Interviewer: How does a small helical binder cover a patch of greasy side chains while also satisfying the charges and backbone groups around it? That is the problem posed by this site on a LytR/CpsA/Psr regulator C-terminal domain-containing protein from the Parcubacteria group.

The target is: MPTFILTGLMAFFILTGSAGHASAPALPTLEVALTAYNAVPYQTDGDPGVTASGAVANPAVVAARSRDLARELPFGTIIAVEPREGQGNCGLDKVASKIGYRVIADTMNARITNTVDILFDKESNARTLGFCEEVTIRIVGKIDLSKPSYLPRSQAVLAAAVGASGLALK

The starting minibinder, of 73 residues, is: EVEAFMRLSREDQREVLAELFGVDPDEPAYSSDPEVYRSFQYLLAMLNDGSPAQRREGEAFLRALLRLRANAA

Predicted complex (target, then binder):
């Protein structure tokens, strides 16, 4: 009988602090190439500030994915890049904290495969990341970009909480 | 802003997060995508019930969502 049955019995120990806490997230992961580009306004795609998903482009929070990843990374997917995933020629460990969480909301050139593109607002961060051949990304959640759910009500409630006199931009 | 969000009542927090995710907070079975609803619940739990590390991570996640929405305005 596989030793894994013993592990199954150890499930009682979740109460006792076994691995249950570290069960962190059985969240799916993917291995992709990761690219970085200079910060450029998205206004040049013909629709100012609109991505292929229809969401407003924001290089601080939006990422693109290659079209072959549409099933694994549908628009609305929220990803985090795992800290340091091992390929040379890549400065991921130096800029990972500046990537943050990204929402998949755009596509890349059809010839590109298995790639996620992270836009930086600073050229030096993009140059430091470079091109990473094999990076683990973690799928941490998903939002529904297909609905007009980014509502004036939420903005009004948040603005009121901030004291909505023009300082809401802060 | 994350700070402004954290000052909201819990009812308002729940409504704002549901709108950011695109779900109906009161009808989980009829959300367009169960993973989206689960993501909404997960972030809400991280912010309200998480360890300090989980809360810090949840605040970074919330900041990304708020910034996405702010650019839609």
């Amino acid at each position: 009988m596989p030793t894994f049955i013993l592990t199954g019995l150890m499930a009682f120990f979740i109460l006792t602090g076994s691995a249950g806490h570290a069960s962190a997230p059985a969240l799916p992961t993917l291995e992709v190439a990761l690219t970085a580009y200079n910060a450029v306004p998205y206004q040049t795609d013909g629709d100012p500030g609109v991505t292929a998903s229809g969401a407003v482009a924001n290089p601080a929070v939006v990422a693109a994915r290659s079209r072959d990843l549409a099933r694994e990374l549908p628009f609305g997917t929220i990803i985090a890049v795992e800290p340091r995933e091992g390929q040379g020629n890549c400065g991921l460990d130096k800029v990972a904290s500046k990537i943050g969480y990204r929402v998949i909301a755009d596509t890349m050139n059809a010839r590109i495969t298995n790639t996620v593109d992270i836009l930086f607002d600073k050229e030096s961060n993009a140059r430091t990341l470079g091109f990473c051949e094999e990076v683990t990304i973690r799928i941490v959640g998903k939002i529904d970009l297909s609905k007009p759910s980014y509502l004036p009500r939420s903005q009004a409630v948040l603005a009121a909480a901030v004291g909505a006199s023009g300082l809401a931009l802060k | 802003e994350v700070e402004a969000f954290m000052r909201l009542s819990r009812e308002d927090q729940r409504e704002v997060l549901a709108e950011l995710f695109g779900v109906d907070p009161d009808e989980p079975a009829y959300s367009s995508d169960p993973e989206v609803y689960r993501s909404f619940q997960y972030l809400l739990a991280m912010l309200n019930d998480g360890s300090p590390a989980q809360r810090r991570e949840g605040e970074a996640f919330l900041r990304a969502l708020l910034r996405l929405r702010a650019n839609a305005a």

Designer: Every structure and outcome here is computed, and none comes from a binding measurement.

Interviewer: Consider F5T with L20K. Does the pair raise, lower, or preserve binding?

Designer: It is predicted to lower it. Binder Phe5 and Leu20 only graze target Leu158 and Ile143, respectively, yet the candidate cannot be placed reliably. Those hydrophobic side chains may support the binder's own fold, though neither mutation can be blamed alone. The start remains the current lead.

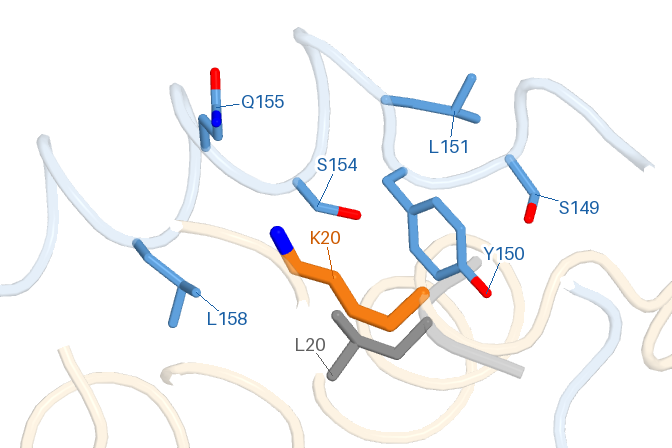
L20K is laid onto the earlier pose near target Leu151, Ser154 and Leu158, with the old side chain gray, the new one orange and target residues blue. Here and below, any dashes link polar atoms that lie close in one sampled model; the discussion ignores those that don't recur across predictions.

Interviewer: Does E19Q with V36A strengthen the binder's hold?

Designer: No, predicted binding stays roughly where it was. Binder Gln19 keeps target Leu151 but loses the glutamate's contact with Arg153 and hydrogen bonds to Ser154. Binder Ala36 keeps target Ile143 and Asp144 but loses Lys142. New contacts, from binder Asp33 to target Asp144 and binder Arg69 to target Ser149, may compensate. Neither mutation is kept.

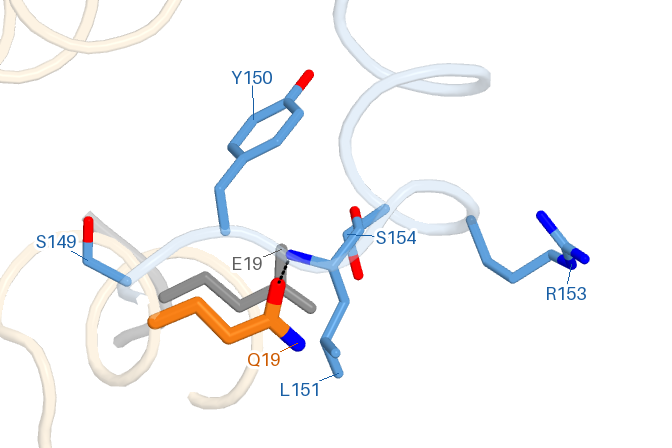
E19Q is shown with target Leu151, Arg153 and Ser154.

Interviewer: Will F61Y let the binder engage the target more strongly?

Designer: Yes, more strongly, by prediction. In binder helix 4, Tyr61 lies against target Ile78, Tyr101 and Val140, just as phenylalanine does. The ring gains a hydroxyl and the pose shifts, but the unchanged partners leave the gain unexplained. This becomes the current lead.

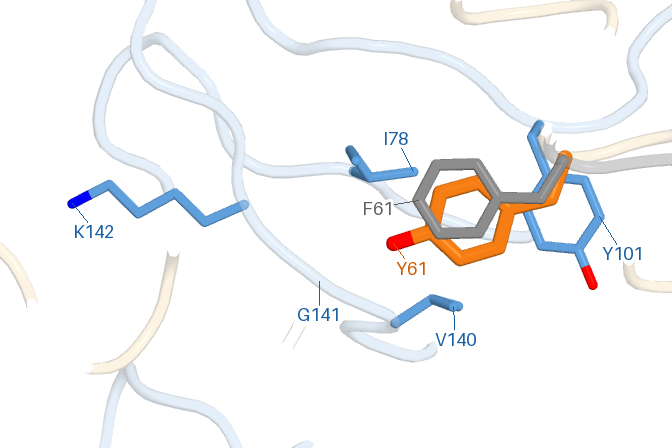
F61Y is shown with target Ile78, Tyr101 and Val140.

Interviewer: Consider L8Q with S39F. Is binding raised, lowered, or preserved?

Designer: Greatly lowered in the prediction, with no dependable bound arrangement. In the current lead, binder Leu8 rests against target Val157 and Ala161, while binder Ser39 sits against target Gly141 and hydrogen-bonds to the Lys142 backbone. Glutamine makes a greasy contact polar, and phenylalanine replaces a small hydrogen-bonding group with bulk. Either could be responsible, and both are dropped.

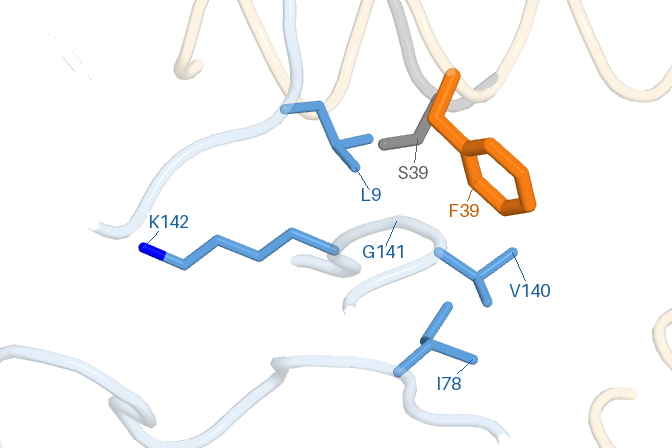
S39F is laid onto the earlier pose near target Val140, Gly141 and Lys142.

Interviewer: Does R67I strengthen how the binder holds on?

Designer: No, modelled binding is about level. In binder helix 4, Ile67 keeps the arginine's contacts with target Ala60 and Val61 but lacks its backbone hydrogen bond to Asn58. Binder Asp12 also loses target Val157. The current lead stands.

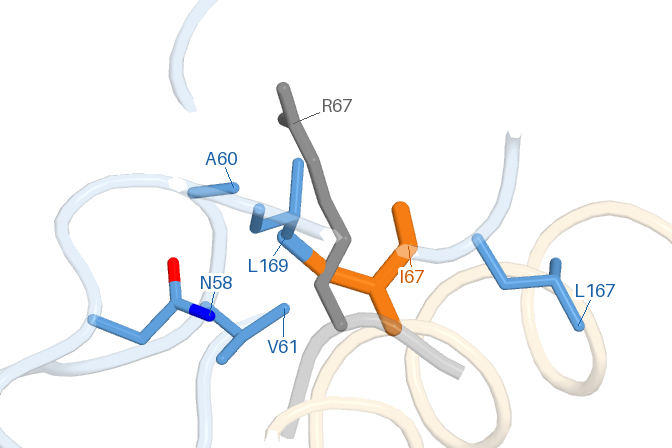
R67I is shown with target Asn58, Ala60 and Val61.

Interviewer: Will R55K make the binder engage more strongly?

Designer: No, about as strongly, as computed. Neither side chain at this helix 4 position has a lasting target contact, and the positive charge is conserved. It is not carried forward.

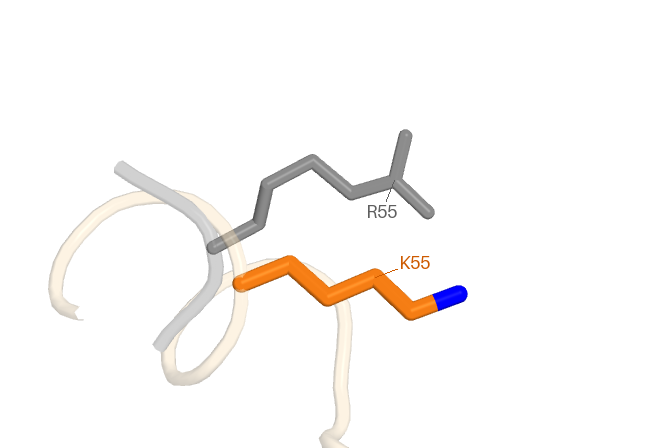
R55K is shown with no target residue close enough to draw.

Interviewer: Consider L68F. Does it raise, lower, or preserve binding?

Designer: It raises predicted binding. Binder Leu68, in helix 4, meets target Val61, Val103 and Ile143. Phenylalanine keeps these and reaches target Ala55, Val62, Ala105 and Leu145, suggesting that the ring fills a hydrophobic pocket more completely. Binder Leu65 also gains target Ile78, while binder Ala72 loses target Ser149. L68F joins the current lead.

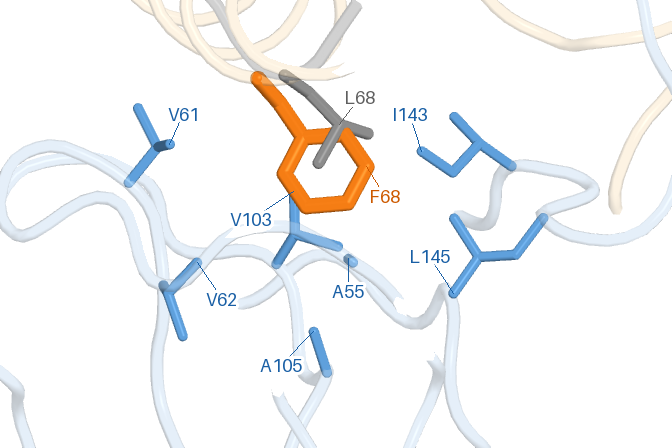
L68F is shown with target Ala55, Val61, Val62, Val103, Ala105, Ile143 and Leu145.

Interviewer: Does Y42R with Y61I strengthen the hold?

Designer: Yes, it is predicted to strengthen binding. In binder helix 3, Tyr42 has no persistent contact, whereas Arg42 brushes target Leu27, Val140 and Gly141. Binder Ile61 keeps target Tyr101 and Val140, but loses Ile78 and a hydrogen bond that the tyrosine makes to the Val140 backbone in the current lead. Elsewhere, binder Tyr30 gains target Lys147, binder Ser31 and Val36 gain target Asp144, and binder Glu35 loses target Lys142. The interface may settle differently, but neither mutation can take sole credit. Both carry forward.

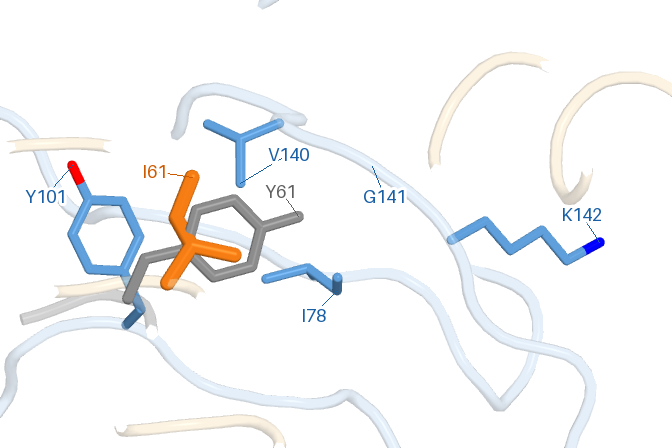
Y61I is shown with target Ile78, Tyr101 and Val140.

Interviewer: Will R42N with N71G give stronger engagement?

Designer: No, the expected strength is about the same. Binder Asn42 trades the arginine's light contacts for target Phe12. In binder helix 4, Asn71 skims target Val56 and Asn58, while glycine skims only Val56. Arginine itself seems dispensable at position 42, but the current lead stays.

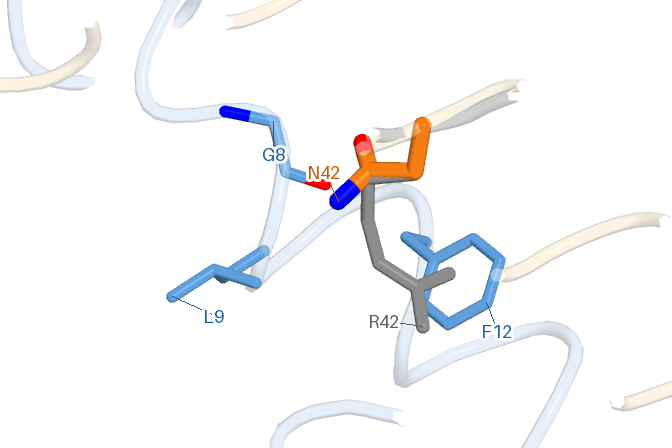
R42N is shown near target Gly8, Leu9 and Phe12, with the old binder laid onto the new pose.

Interviewer: Consider A70S with N71S. Does binding rise, fall, or hold?

Designer: It roughly holds, in the prediction. Binder position 70 has no stable contact either way. Binder Ser71 sits more firmly against target Val56 and Asn58 and hydrogen-bonds to the latter, but binder Ser31 loses its hydrogen bond to target Asp144. These changes may cancel, and the candidate is set aside.

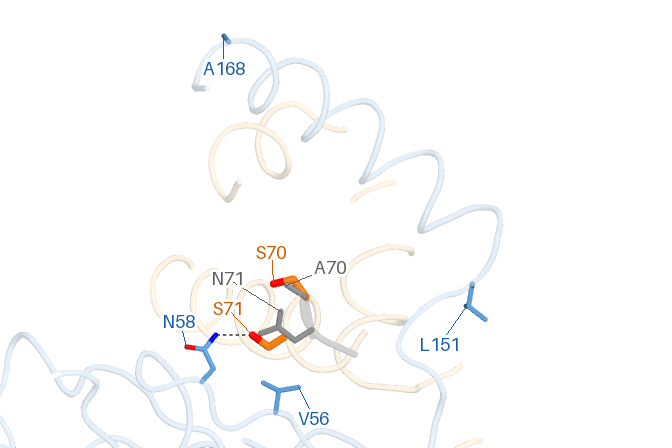
N71S and A70S are shown with target Val56, Asn58, Leu151 and Ala168.

Interviewer: Does N71G alone strengthen the hold?

Designer: No, computed binding stays about where it was. The faint contact with target Asn58 goes and the one with Val56 remains, so the asparagine side chain probably contributes little. The current lead is unchanged.

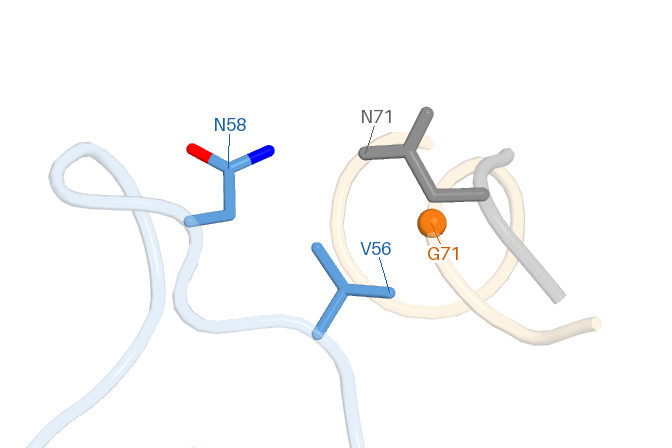
N71G is shown with target Val56 and Asn58.

Interviewer: Will R67M let the binder engage more strongly?

Designer: No, about as strongly, by prediction. Methionine preserves the contact with target Val61, while the backbone hydrogen bond to target Asn58 disappears. A positive charge appears unnecessary here. The mutation is not kept.

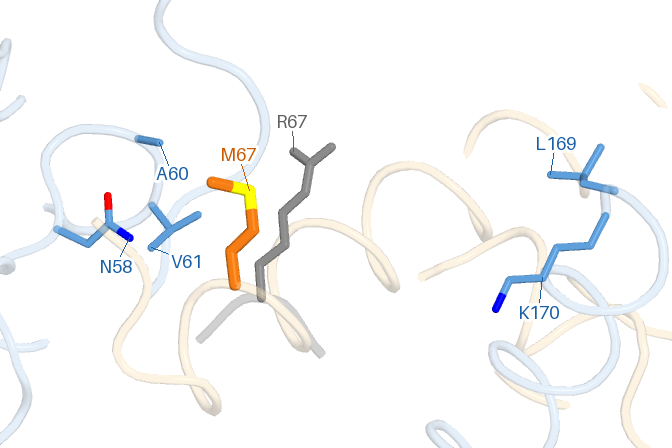
R67M is shown with target Asn58, Ala60 and Val61.

Interviewer: Consider R67V. Does it raise, lower, or preserve binding?

Designer: It is expected to preserve it. Even the short valine reaches target Val61, again without the bond to Asn58, so a modest nonpolar surface seems sufficient. The current lead stands.

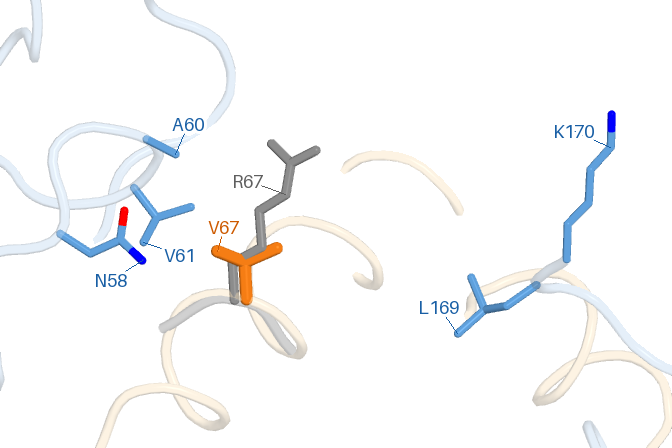
R67V is shown with target Asn58, Ala60 and Val61.

Interviewer: Does A70G strengthen the binder's grip?

Designer: No, predicted binding hardly moves. Binder Ala70 has no regular target partner, and glycine only grazes target Gln155. Glycine generally destabilizes helices, but no clear cost appears this near the end of helix 4. Alanine stays.

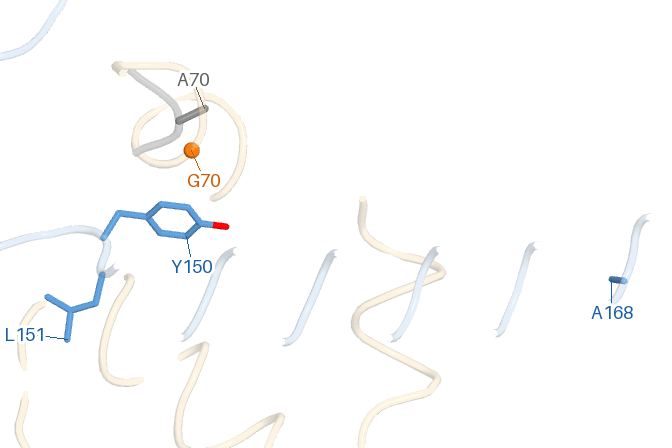
A70G is shown with target Tyr150, Leu151 and Ala168.

Interviewer: Will E1M with R67I let the binder engage more strongly?

Designer: Yes, more strongly, as modelled. Binder Glu1 brushes target Leu158, whereas Met1 has no sustained contact. Binder Ile67 keeps target Val61 and loses the backbone hydrogen bond to Asn58. These contacts do not explain the gain. R67I alone is neutral on an earlier lead, but that different background prevents crediting methionine. Both mutations are kept.

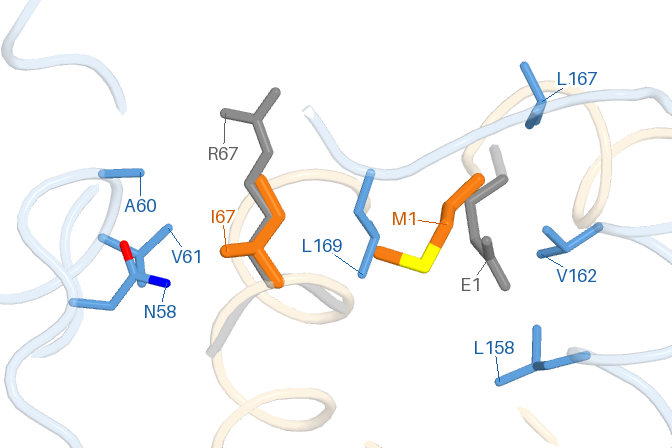
R67I and E1M are shown with target Asn58, Val61, Leu158 and Val162.

Interviewer: Which candidate ranks best overall?

Designer: The one carrying E1M, Y42R, F61I, R67I and L68F. It ranks far above the start, with a confidently predicted interface.

Its sequence is: MVEAFMRLSREDQREVLAELFGVDPDEPAYSSDPEVYRSFQRLLAMLNDGSPAQRREGEAILRALLIFRANAA

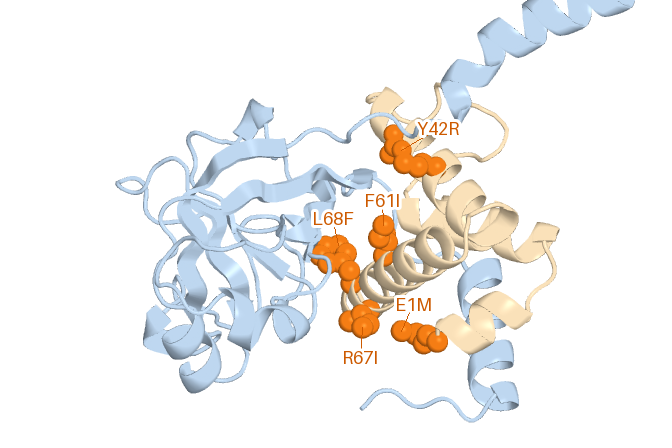
The whole final complex is shown with the target pale blue, the binder pale orange and side chains that differ from the start as orange spheres.

Interviewer: What does this target want from a binder?

Designer: The predictions favor a hydrophobic face on binder helix 4. The clearest case is an aromatic ring at position 68, in the pocket around target Val61, Val103 and Ile143. Binder position 61 covers target Ile78, Tyr101 and Val140, and needs nonpolar surface but apparently no ring. Binder position 67 accepts several side chains against target Val61, while binder Leu8 and Val16 cover target Val157.

Polar contacts surround this core in the final model. Binder Ser39 hydrogen-bonds to the target Lys142 backbone, and binder Phe21 pairs backbone to backbone with target Asp144. Binder Asp33 and Glu57 form salt bridges with target Lys142 and Arg138, respectively, though no candidate tests them.

The predictions favor keeping binder positions 5, 8 and 20 hydrophobic and avoiding bulk at 39, with the caution that this evidence comes from paired mutations. They show little to gain from the substitutions at binder positions 55, 70 and 71.